Biochemist: This site on a DUF4143 domain-containing protein from Leuconostoc mixes tyrosines and aliphatic side chains with charged groups and exposed backbone. How does a minibinder cover the greasy parts while satisfying the polar ones?

The target sequence is: MLKVADLRVIASSKNDVNMKQYLNGLGILTIRDREIQGIKNLVANFTDPTINLRYFYIGYRVPKISREFDLLIFSQQYDVINIELKSNINYAKEKIKKQLINNKYYLSTIARSVKSVTYNSDLNTFYTLTDKNELIKVSITDVNVMLVAFNSVDIGDLDNLFKPE

The starting binder, of 91 residues, is: GTEEEELAKKLEKEYDKAMAELGEALKKKKDKIFASGLGPKEAILKFARKFRPIIDEMFEILEIAEHEEKPDWKNLISRVRKAIKLAKELN

Structural biologist: It begins with two helices against the target, both reaching the helical stretch from Tyr105 to Ile110 and the nearby loops. All structures and binding changes here are computed predictions, not measurements. Each mutant is compared with the parent sequence, meaning the best design so far.

Biochemist: What happens with the binder's glycine 23 to lysine in helix 1 and phenylalanine 59 to glutamine in helix 2?

Structural biologist: That mutant ranks far worse. Phe59 lies against target Arg67, Asn102 and Tyr106, whereas glutamine offers only a hydrogen bond to Arg67. Lys23 reaches target Tyr105 but sits near the positive Lys104. Lost packing and charge repulsion may both contribute.

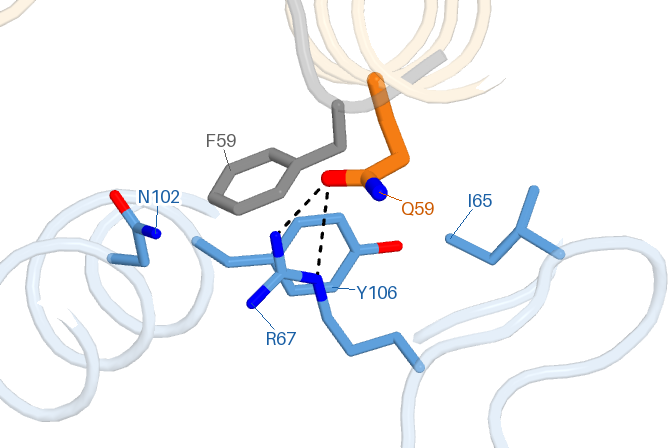
Phenylalanine 59 to glutamine near target Arg67, Asn102 and Tyr106, with the old side chain gray, the new one orange and target residues blue. The close-ups each come from a single predicted structure, whose polar contacts are dashed; the text counts only contacts that most of the models share.

Biochemist: And glycine 23 to tryptophan, lysine 41 to phenylalanine and arginine 52 to tyrosine?

Structural biologist: The modelled interface deteriorates. Trp23 gains packing with target Tyr105 and Ser108, and Phe41 adds Leu161. But Arg52, in helix 2, hydrogen-bonds to target Tyr106 and the backbone of Leu161 and Phe162, while tyrosine merely grazes Phe162. Binder Ile55 and Asp56 also lose target Tyr106, so the added rings apparently fail to offset the losses.

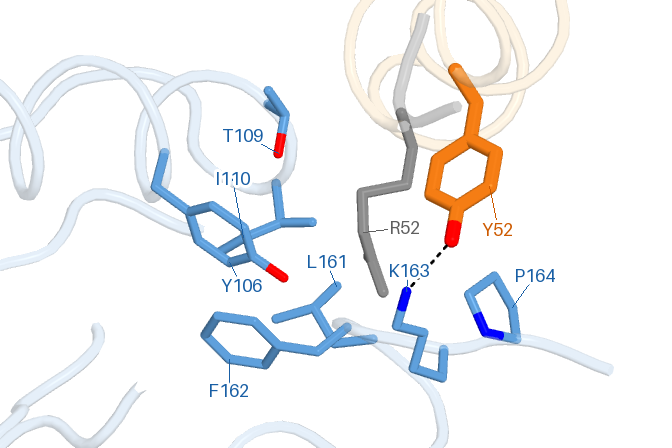
Arginine 52 to tyrosine near target Tyr106, Leu161 and Phe162.

Biochemist: What about alanine 20 to methionine with phenylalanine 59 to isoleucine?

Structural biologist: It ranks about the same, so the parent sequence stays. Met20, like alanine, only brushes target Tyr105. Ile59 gives up target Arg67 and Asn102 but keeps Tyr106, suggesting that a nonpolar side chain can serve here without a ring.

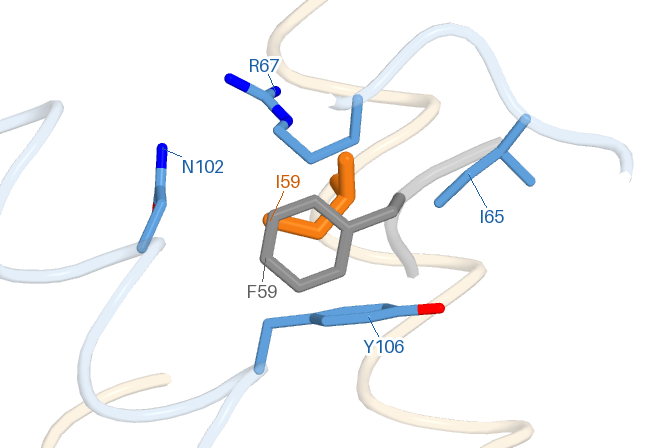
Phenylalanine 59 to isoleucine beside target Arg67, Asn102 and Tyr106.

Biochemist: How does arginine 52 to methionine fare with glutamate 63 to phenylalanine?

Structural biologist: The ranking is essentially unchanged, and neither mutation is kept. Met52 trades arginine's hydrogen bonds for packing against target Tyr106 and Ile110, while Phe63 meets target Ser66 more fully than glutamate does. New packing may balance the lost polar contacts.

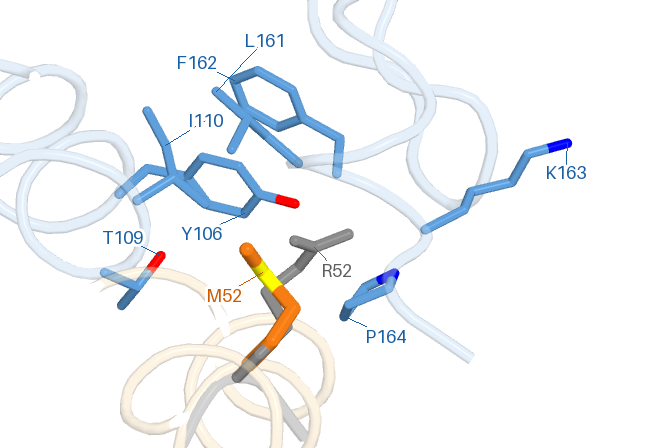
Arginine 52 to methionine near target Tyr106, Ile110 and Phe162.

Biochemist: In helix 1, what about glutamate 12 to aspartate, methionine 19 to leucine and phenylalanine 34 to tyrosine?

Structural biologist: This mutant underperforms in silico. Asp12 retains the salt bridge to target Lys98, Leu19 still meets target Tyr105, and Tyr34 still rests on target Arg112. The contacts don't explain the decline.

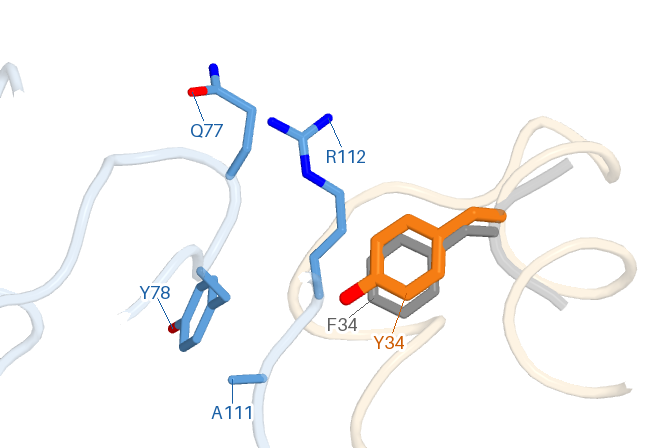
Phenylalanine 34 to tyrosine near target Ala111 and Arg112.

Biochemist: And alanine 20 to methionine with proline 40 to tryptophan?

Structural biologist: It ranks worse. Met20 has no stable contact. Trp40, in helix 2, keeps proline's contact with target Gln77 and adds Tyr78, but binder Ile44 loses Tyr78, and Arg52 and Ile55 lose interactions farther along. The bulky indole may shift how the helix sits.

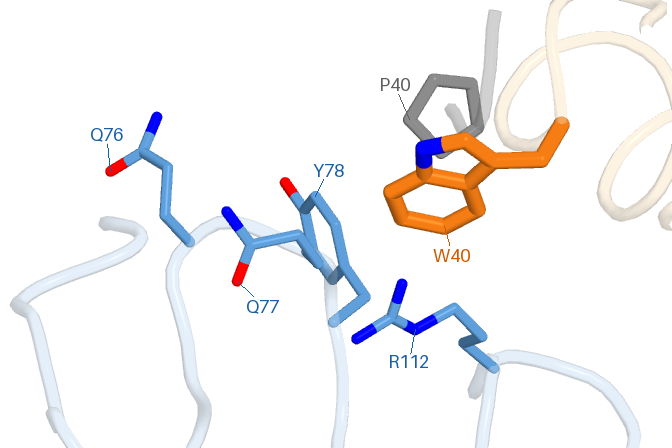
Proline 40 to tryptophan near target Gln77 and Tyr78, with the old binder overlaid on the new pose.

Biochemist: What comes of lysine 41 to asparagine, isoleucine 44 to glutamate and glutamate 63 to arginine, all in helix 2?

Structural biologist: The modelled interface deteriorates sharply. Ile44 nestles among target Tyr78, Ile110 and Ala111, and glutamate keeps only Ile110. Stripping water from a carboxylate in that nonpolar patch is probably costly, though this mutant doesn't isolate it. Asn41 swaps packing for a hydrogen bond with target Tyr78, and Arg63 reaches target Ile65.

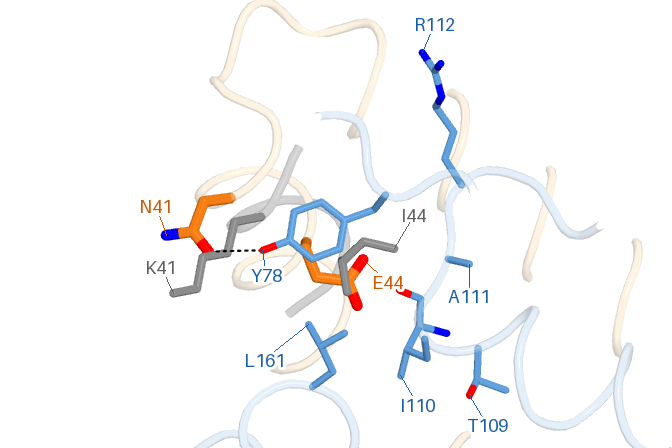
Isoleucine 44 to glutamate and lysine 41 to asparagine near target Tyr78, Ile110 and Ala111.

Biochemist: How about phenylalanine 34 to glutamate, alanine 48 to leucine and arginine 52 to phenylalanine?

Structural biologist: That ranks far worse, and the binder cannot be placed reliably, so its new contacts are unknown. The mutations remove the ring that rests on target Arg112 and arginine's hydrogen-bond donors, while adding bulk near target Thr109. Any of these could matter.

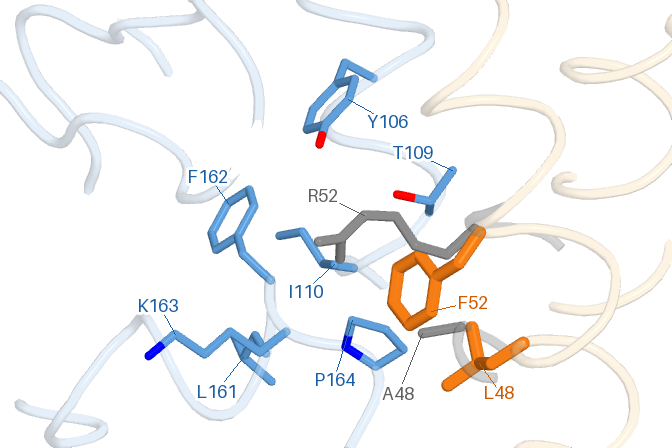
Arginine 52 to phenylalanine and alanine 48 to leucine near target Thr109, Leu161 and Phe162, with the mutant overlaid on the earlier pose.

Biochemist: And lysine 30 to tyrosine with isoleucine 55 to glutamine?

Structural biologist: It underperforms badly in silico, again without a trustworthy pose. In the parent sequence, Lys30 of helix 1 hydrogen-bonds to the backbone of target Ser108 and Ala111, and Ile55 covers target Tyr106 and Thr109. Tyrosine may poorly replace an ammonium group among carbonyls, and glutamine may be too polar for that packing.

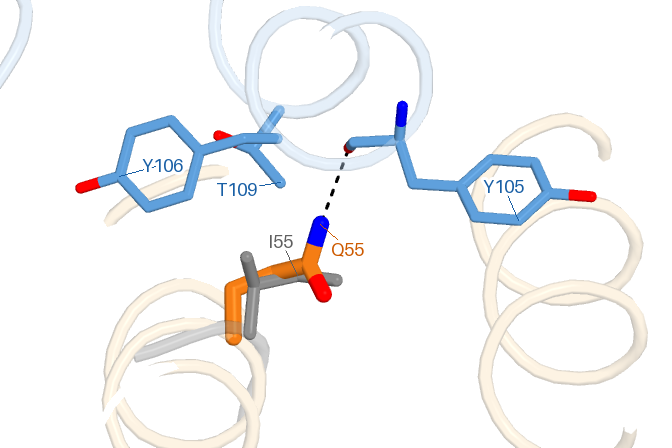
Isoleucine 55 to glutamine near target Tyr105, Tyr106 and Thr109.

Biochemist: What does phenylalanine 34 to asparagine do alongside lysine 41 to alanine?

Structural biologist: The mutant ranks worse. Asn34 loses target Arg112, and Ala41 loses target Tyr78. Binder Leu45 takes over Ile44's contacts with target Tyr78 and Ile110, suggesting that this end resettles when the larger side chains go.

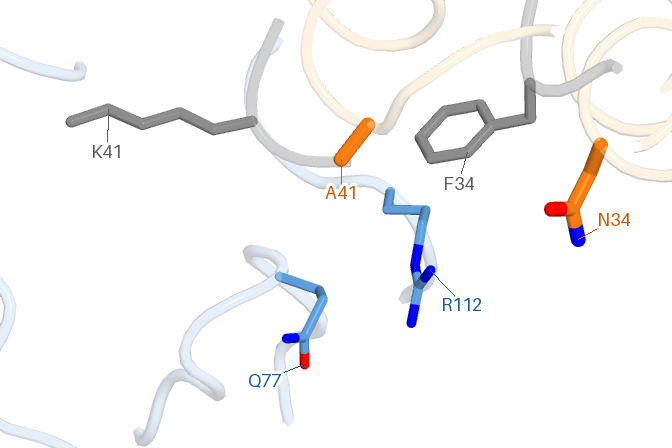
Lysine 41 to alanine and phenylalanine 34 to asparagine near target Gln77 and Arg112, with the old binder overlaid on the new pose.

Biochemist: What about isoleucine 44 to valine with leucine 86 to glutamate?

Structural biologist: The modelled interface improves, and both mutations enter the parent sequence. Valine meets the same target Tyr78, Ile110 and Ala111, while position 86, in helix 3, has no stable target contact before or after. A smaller branched side chain might fit more easily, but the contacts don't reveal which mutation helps.

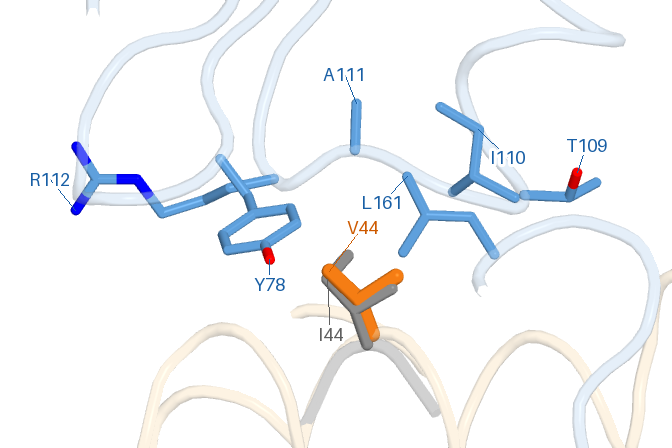
Isoleucine 44 to valine among target Tyr78, Ile110 and Ala111.

Biochemist: From that parent sequence, how do phenylalanine 47 to histidine and alanine 48 to aspartate fare?

Structural biologist: Together they underperform in silico. His47 keeps target Thr109 and hydrogen-bonds to the Ser108 backbone, but binder Lys30 loses its own bond there. Asp48 gives up alanine's light contact with target Thr109, Ile110 and Leu161, perhaps because a charge suits that largely nonpolar surface poorly.

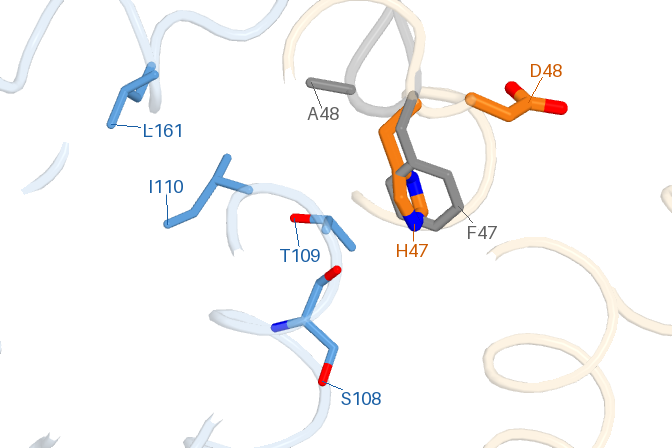
Phenylalanine 47 to histidine and alanine 48 to aspartate near target Ser108, Thr109, Ile110 and Leu161.

Biochemist: And lysine 41 to tryptophan, valine 44 to leucine and alanine 48 to leucine?

Structural biologist: That combination ranks far worse. Trp41 adds target Gln77 and Leu48 presses on target Thr109, yet Leu44 holds none of valine's contacts. Binder Lys30, Pro40 and Phe47 also lose packing. The combined bulk may prop the helix away from the target.

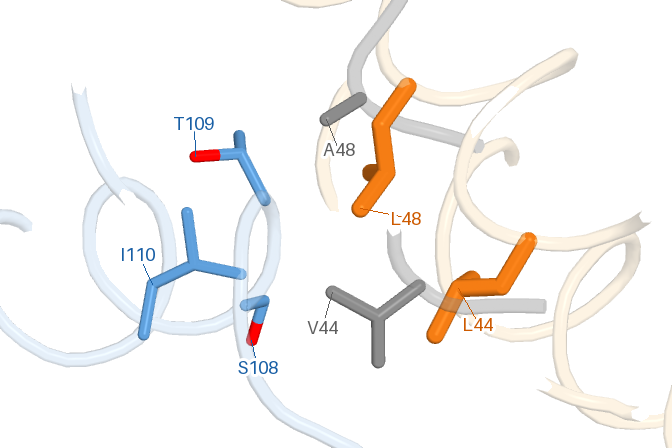
Valine 44 to leucine and alanine 48 to leucine near target Ser108, Thr109 and Ile110, with the old binder overlaid on the new pose.

Biochemist: What happens with lysine 30 to valine, arginine 52 to leucine and leucine 62 to aspartate?

Structural biologist: The modelled interface deteriorates greatly. Where leucine hardly engages, Asp62 forms a salt bridge with target Arg67 and a hydrogen bond with Tyr106. However, Val30 and Leu52 lose their predecessors' hydrogen bonds to the target backbone. Since the Met52 mutant tolerates that loss at 52, position 30 is a plausible suspect, though it isn't isolated.

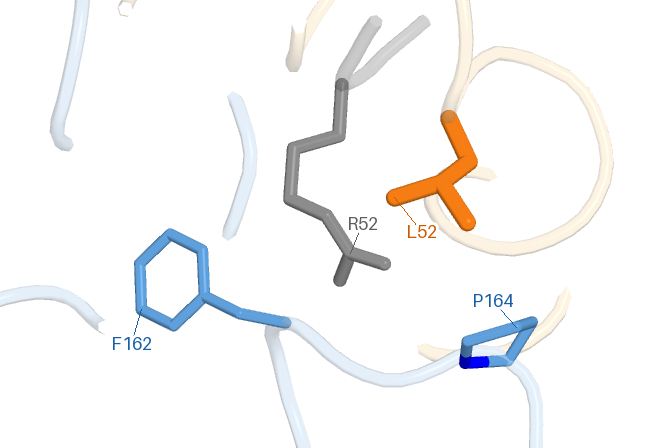
Arginine 52 to leucine near target Phe162 and Pro164, with the old binder overlaid on the new pose.

Biochemist: How about arginine 52 to lysine, aspartate 56 to tyrosine and phenylalanine 59 to leucine?

Structural biologist: This mutant far outperforms the parent sequence in silico and replaces it. The local contacts don't explain why. Lys52 loses the backbone hydrogen bonds and only skims target Pro164 and Glu165. Tyr56 gives up a hydrogen bond to target Tyr106 and grazes Lys163 and Pro164, while Leu59 keeps only Tyr106. Elsewhere, binder Ala20 gains a backbone hydrogen bond to target Tyr105, Leu62 settles against that ring, and Lys30 adds packing with target Ala111. The mutations together may let the helices seat better.

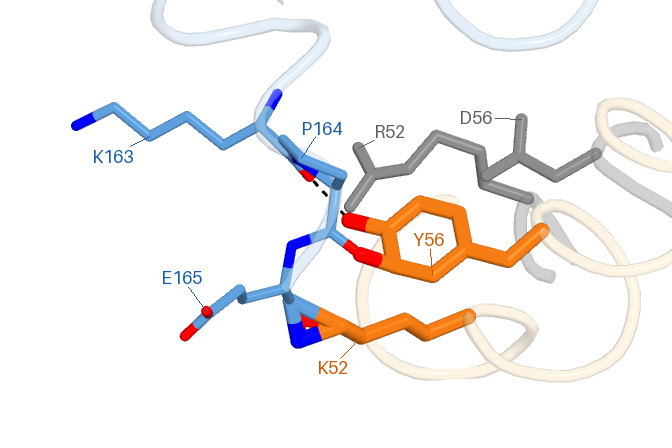
Arginine 52 to lysine and aspartate 56 to tyrosine near target Lys163, Pro164 and Glu165, with the old binder overlaid on the new pose.

Biochemist: Which design is best overall?

Structural biologist: That one, carrying Val44, Lys52, Tyr56, Leu59 and Glu86. It ranks far better than the start, and its interface is predicted with confidence.

Its sequence is: GTEEEELAKKLEKEYDKAMAELGEALKKKKDKIFASGLGPKEAVLKFARKFKPIIYEMLEILEIAEHEEKPDWKNLISRVRKAIKEAKELN

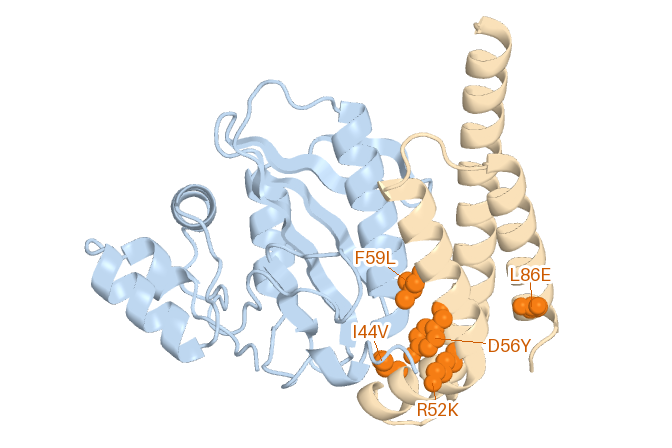
The whole final complex, with the target pale blue, the binder pale orange and side chains that differ from the start as orange spheres.

Biochemist: So what does this target want from a binder?

Structural biologist: The predictions favor moderately sized nonpolar side chains at the center: binder Val44 on target Tyr78 and Ile110, Ile55 on Thr109, Leu59 and Leu62 on Tyr106, and Met19 on Tyr105. They also favor keeping the rings of Phe34 and Phe47 against target Arg112 and Thr109, and Pro40 and Lys41 against target Tyr78.

Polar contacts surround that packing. Binder Lys30 donates hydrogen bonds to the target backbone, Glu12 and Glu66 pair with target Lys98 and Arg67, and Glu63 and His67 hydrogen-bond to target Ser66. Neither arginine at binder position 52 nor a ring at 59 appears essential.

The predictions disfavor acids or extra bulk at 44 and 48, glutamine at 55 or 59, and replacing Lys30. Because the mutations come in groups, each preference is an inference, but a new contact repeatedly fails to help when its neighbors lose theirs.